# Single edits to a minibinder against *Schizosaccharomyces pombe* protein C1840.07c

The target was the uncharacterized protein C1840.07c from *Schizosaccharomyces pombe*.

Target sequence: YFNVNQLFDHEFIKVFPNFKGNVEAKIKYPTVVYAIGDIHGDFPNALDVLSAAGVVSPVFPHEWTAGNATLVQTGDVVDRGPDTRKLFRWFNDLHKQAEKHGGRVVRLLGNHEFMNAKGDWRYVHPGDKASYPEPSEENRIIDWGHSGEIGNLLLSEYNVTYKDNTTGSHFMHAGLSPEWAYREETVNELGKELLSHFMSREKIPEYLEDFWAIEGPMWYRGLAQLSEEEACEVALNVTKTLNVNRLVMGHTPQFHGIVSRCEGRILLIDTGLCSAYAGERAVLRISQNDTDSIVEAVYRGKIVKL

Starting binder sequence: SPEAKMLLFLIYLIEELIYFVERAKKFIKQGKYDEAEYVLEYVEEEVRFLKEEAEKLRKEGHEEAAKRVEEVAKKLKELIKELKELLEKGDYEEAIELLRKMLELIRKLAEEIYKLAREE

Every structure and every change in binding described here was computed by a predictive model, and none was measured.

## Mutant 1: p.Leu8Tyr

In the starting design, which served as the first parent, Leu8 of helix 1 rested against the target's Trp212, Ile214 and Trp219. Replacing it with tyrosine greatly reduced predicted binding. The model could not place the mutant reliably, so its contacts were unknown. A bulky ring ending in a hydroxyl group probably fitted this hydrophobic patch less well than leucine. The parent was kept.

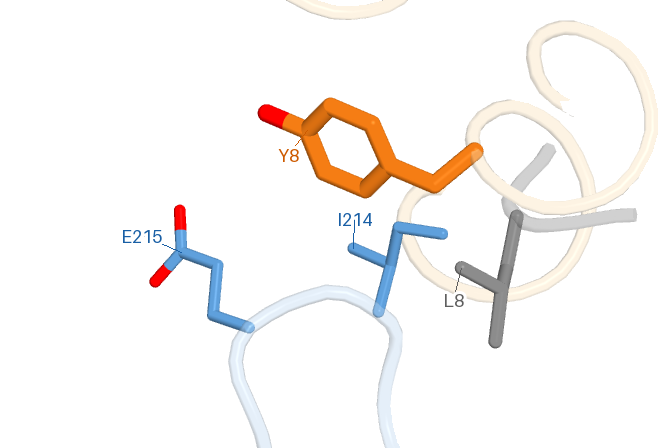
Close-up of p.Leu8Tyr, with the old side chain in gray, the new one in orange, and target residues Ile214 and Glu215 in blue. The close-ups each come from a single predicted structure, whose polar contacts are dashed; only those that persist from model to model count as bonds in the text.

## Mutant 2: p.Glu16Asp

Binder Glu16, in helix 1, formed salt bridges with target Arg80 and Arg221 and a hydrogen bond with Tyr277. With aspartate there, the design was far inferior by the score and was set aside. No dependable binding mode emerged. Aspartate retains the charge but is one methylene shorter, which suggested that reach mattered at this position.

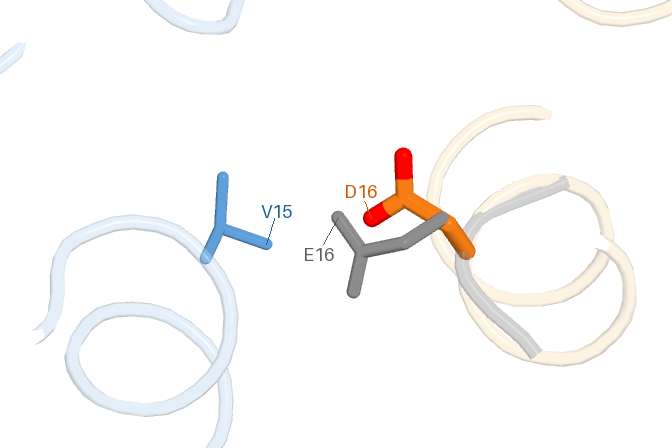
The p.Glu16Asp edit, shown with target Val15.

## Mutant 3: p.Glu53Met

On helix 2 of the binder, Glu53 made a salt bridge with target Arg122. Predicted binding was sharply reduced by methionine, and the parent stood. The mutant's position on the target was uncertain. Removing the negative charge may have both cost the ion pair and left binder Lys56, also near Arg122, facing a like charge without compensation.

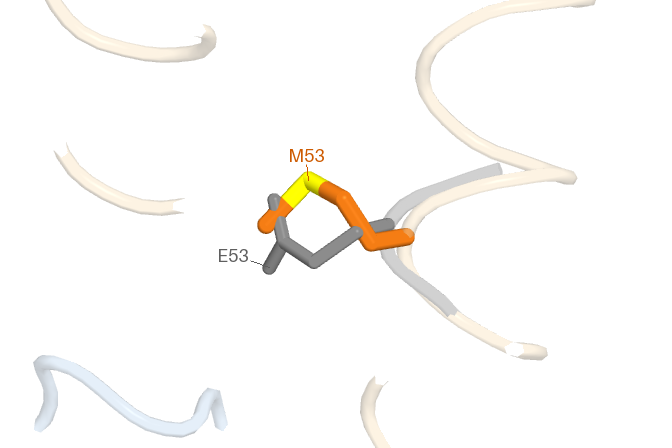
The p.Glu53Met edit, with no target residue close enough to be drawn.

## Mutant 4: p.Glu16Gln

This edit put an amide in place of the binder carboxylate that engaged target Arg80, Arg221 and Tyr277. The result was a large reduction in predicted binding, so Glu16 stayed. The model found no convincing arrangement of the complex. Because glutamine has about the length of glutamate but is neutral, the two arginines appeared to require charge as well as reach.

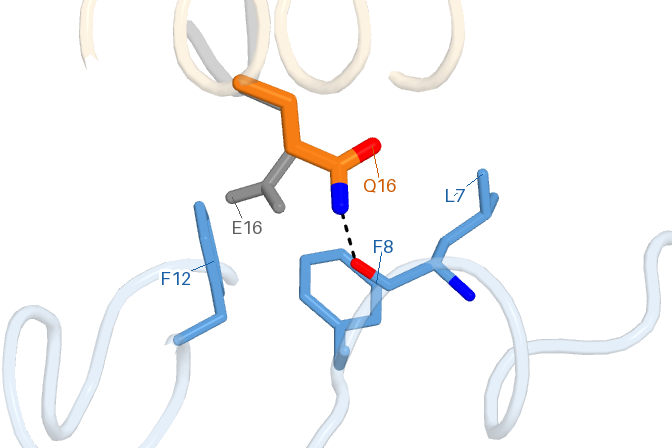
The p.Glu16Gln edit, shown with target Leu7, Phe8 and Phe12.

## Mutant 5: p.Phe27Leu

Late in helix 1, binder Phe27 lay against target Ala278. Changing it to leucine improved predicted binding, and this mutant became the parent. Leu27 only grazed Ala278, but helix 2 gained contacts: binder Glu35 met target Ala278, and binder Val39 met target Tyr277. The smaller side chain may have let this target loop settle closer to helix 2.

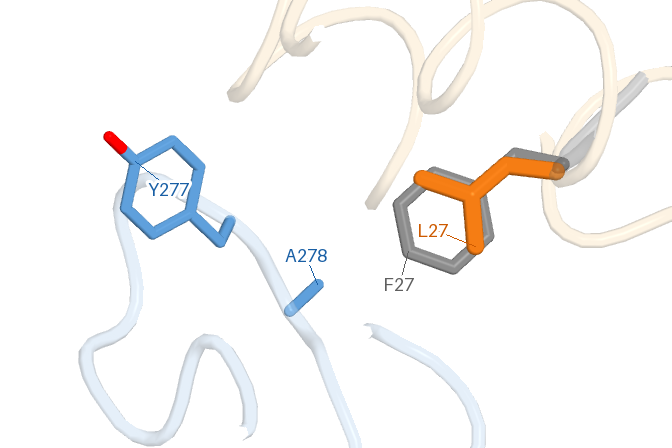
The p.Phe27Leu edit, shown with target Tyr277 and Ala278.

## Mutant 6: p.Phe20Trp

Phe20, in the binder's first helix, packed against target Tyr277. The tryptophan mutant proved far inferior to the parent by the score and was dropped. Its placement was too uncertain for contacts to be assigned. Both residues are aromatic, so the likeliest difficulty was a lack of room for the larger indole ring.

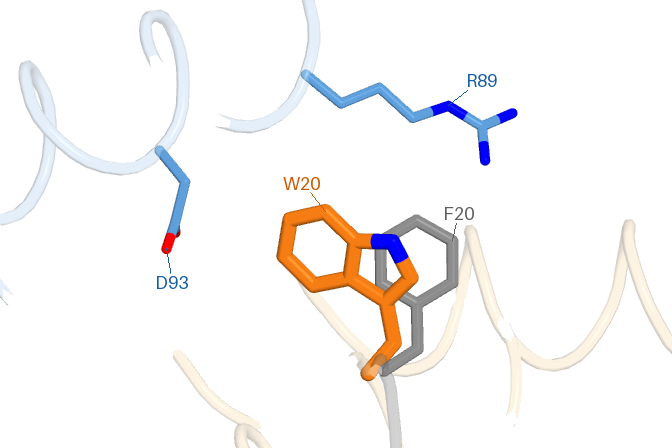
The p.Phe20Trp edit, shown with target Arg89 and Asp93.

## Mutant 7: p.Val39Ile

Binder Val39 touched target Tyr277 from helix 2. Enlarging it to isoleucine left predicted binding essentially unchanged. Ile39 still met Tyr277, consistent with a site that accepted either branched hydrophobic residue. Elsewhere, binder Ile18 and Tyr19 picked up target Phe2, binder Glu22 reached target Leu7, and Tyr19 lost target Phe255. These shifts brought no net advantage, and valine was retained.

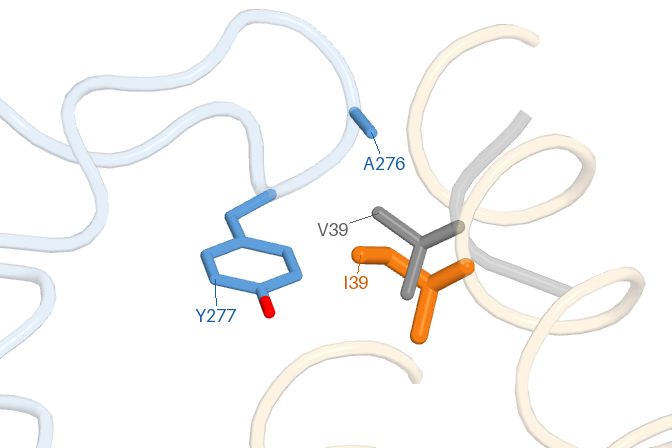
The p.Val39Ile edit, shown with target Ala276 and Tyr277.

## Mutant 8: p.Tyr19Lys

In helix 1 of the parent, Tyr19 hydrogen-bonded to target Gln225 and lay against Thr252, Pro253 and Phe255. Lysine reduced predicted binding severely and was not carried forward. The model gave no trustworthy pose. Although lysine can donate hydrogen bonds, its flexible, charged chain presumably could not replace the broad packing surface of the ring.

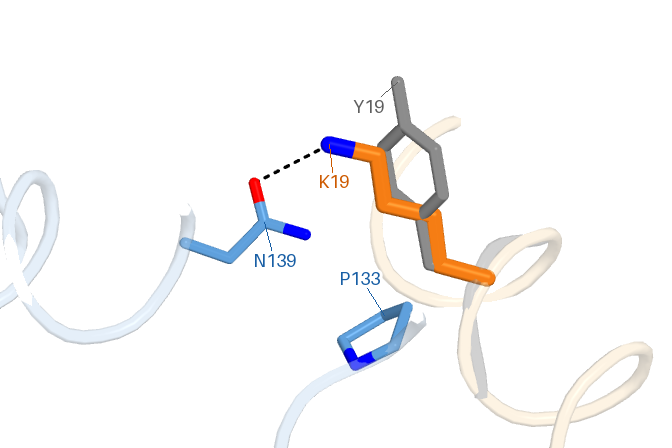
The p.Tyr19Lys edit, shown with target Pro133 and Asn139.

## Mutant 9: p.Lys5Glu

Near the start of helix 1, binder Lys5 leaned on target Glu209 and formed salt bridges with it and Asp210. Reversing the charge gave a design superior by the score, which became the parent and now carried p.Lys5Glu + p.Phe27Leu. Glu5 paired with target Lys118 and accepted a hydrogen bond from Trp212, while binder Phe9 lost contact with target Arg122. Charges of both signs were thus within reach of position 5, and the new partners seemed to offer the better fit.

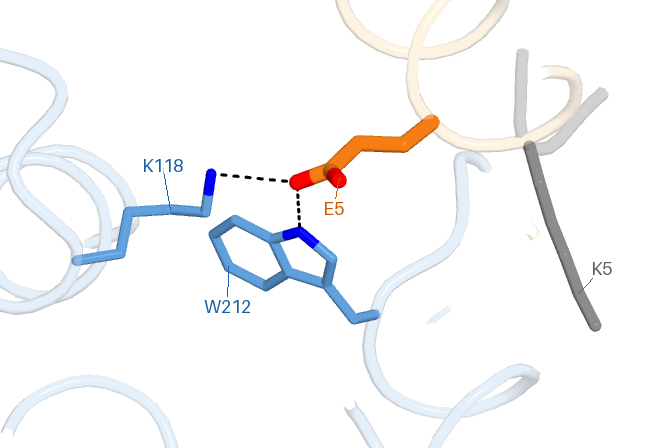
The p.Lys5Glu edit, shown with target Lys118 and Trp212.

## Mutant 10: p.Leu8Arg

Binder Leu8 now sat among target Trp212, Ala213, Ile214 and Trp219. With arginine in its place, predicted binding was greatly reduced, and leucine was kept. Arg8 touched the same residues and added a hydrogen bond to the Trp212 backbone. However, binder Phe9 shifted from target Trp219 to Arg122 and Tyr123, binder Tyr38 lost target Ser275, and binder Glu46 lost a salt bridge with target Arg80. As with tyrosine, a larger and more polar residue probably suited the patch poorly, here apparently disturbing distant contacts too.

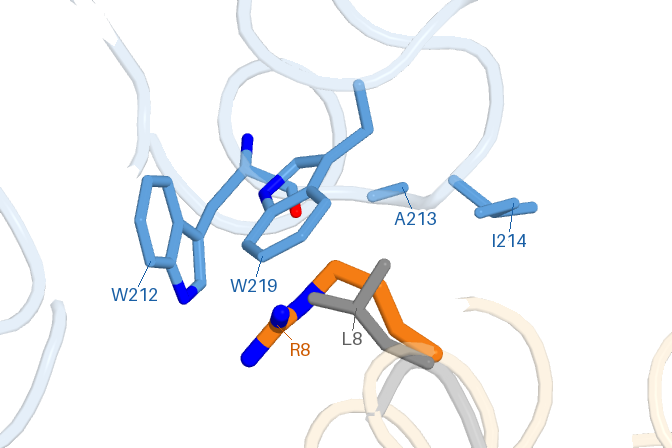
The p.Leu8Arg edit, shown with target Trp212, Ala213, Ile214 and Trp219.

## Mutant 11: p.Glu16Phe

Binder Glu16, still linked to target Arg80, Arg221 and Tyr277, was exchanged for phenylalanine. By the score, the mutant was far inferior, and the parent remained. No reliable complex was obtained. An aromatic ring can stack against arginine, but the results with aspartate, glutamine and phenylalanine together pointed to a need for negative charge at glutamate's length.

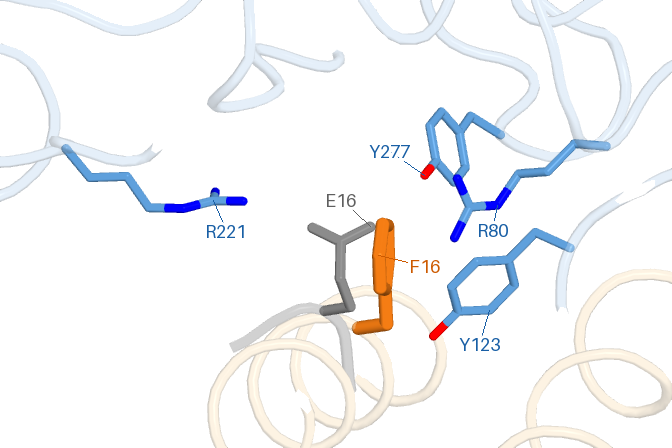
The p.Glu16Phe edit, shown with target Arg80, Tyr123, Arg221 and Tyr277.

## Mutant 12: p.Lys26Met

Toward the end of helix 1, binder Lys26 rested on target His256. Predicted binding was improved by methionine, and the edit joined the two already in the parent. Met26 contacted both His256 and Phe255 of the target. Binder Phe20 also gained contact with target Arg80, although binder Glu46 lost its salt bridge to that arginine. An uncharged chain of similar length probably packed better than lysine against the two rings.

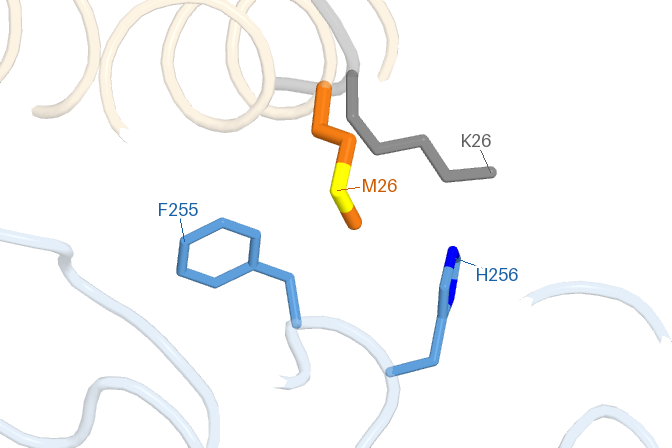
The p.Lys26Met edit, shown with target Phe255 and His256.

## Mutant 13: p.Ile11Leu

Ile11, in binder helix 1, touched target Ile214. Its isomer leucine left predicted binding about unchanged and was not adopted. Leu11 made no consistent contact with the target, which suggested that the original contact contributed little.

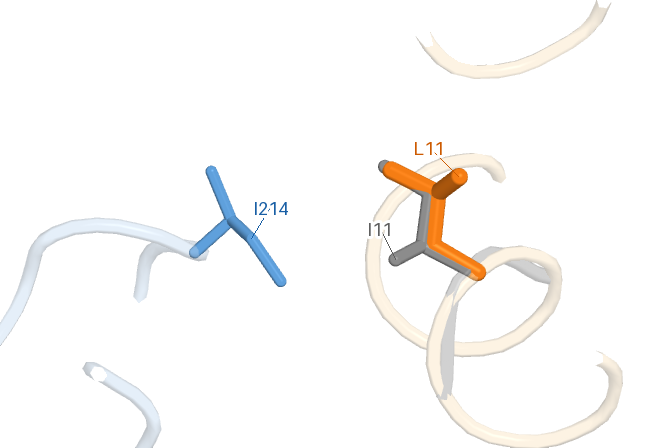
The p.Ile11Leu edit, shown with target Ile214.

## Mutant 14: p.Arg23His

From helix 1, binder Arg23 lay along target Phe255 and Tyr277 and hydrogen-bonded to the backbone of Tyr277 and Ala278. Predicted binding was effectively unchanged with histidine, so the parent was retained. His23 kept the Phe255 contact and the bond to the Tyr277 backbone.

Binder Phe20, Leu27 and Tyr42 gained contacts with target Phe255, Ala278 and Tyr277, respectively. Meanwhile, binder Tyr12 stopped packing against target His112, binder Tyr19 left Phe255, and binder Glu16 lost its hydrogen bond to Tyr277. The gains and losses may have roughly cancelled.

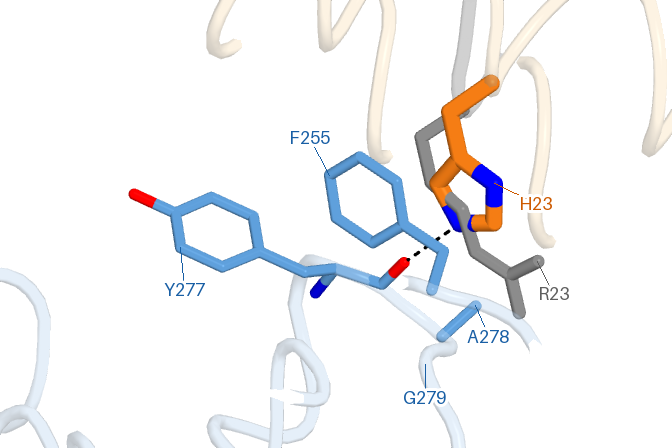
The p.Arg23His edit, shown with target Phe255, Tyr277, Ala278 and Gly279.

## The resulting design

The best design overall was mutant 12, carrying p.Lys5Glu + p.Lys26Met + p.Phe27Leu. It was far superior to the starting binder by the score, and its interface was predicted with confidence.

Final binder sequence: SPEAEMLLFLIYLIEELIYFVERAKMLIKQGKYDEAEYVLEYVEEEVRFLKEEAEKLRKEGHEEAAKRVEEVAKKLKELIKELKELLEKGDYEEAIELLRKMLELIRKLAEEIYKLAREE

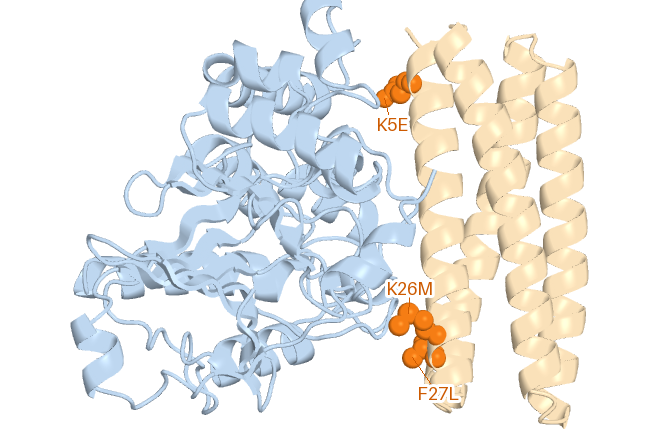
The whole final complex, with the target in pale blue, the binder in pale orange, and the side chains that differ from the start as orange spheres.

## What the predictions favored

Binder helix 1 carried much of the modelled interface. The predictions favored a compact hydrophobic leucine at position 8 against target Trp212, Ile214 and Trp219, and glutamate at 16 between target Arg80 and Arg221. They also favored tyrosine at 19 beside target Gln225 and Pro253, and phenylalanine at 20 on target Tyr277. On helix 2, an acidic residue at 53 was preferred opposite target Arg122.

At the ends of helix 1, predicted binding benefited from glutamate at 5 near target Lys118, methionine at 26 against target Phe255 and His256, and leucine rather than phenylalanine at 27. Binder positions 11, 23 and 39 each tolerated the one alternative tried. The changes to avoid, according to the predictions, were larger polar residues at 8, a shorter or uncharged side chain at 16, lysine in place of the ring at 19, a bigger ring at 20, and loss of the negative charge at 53.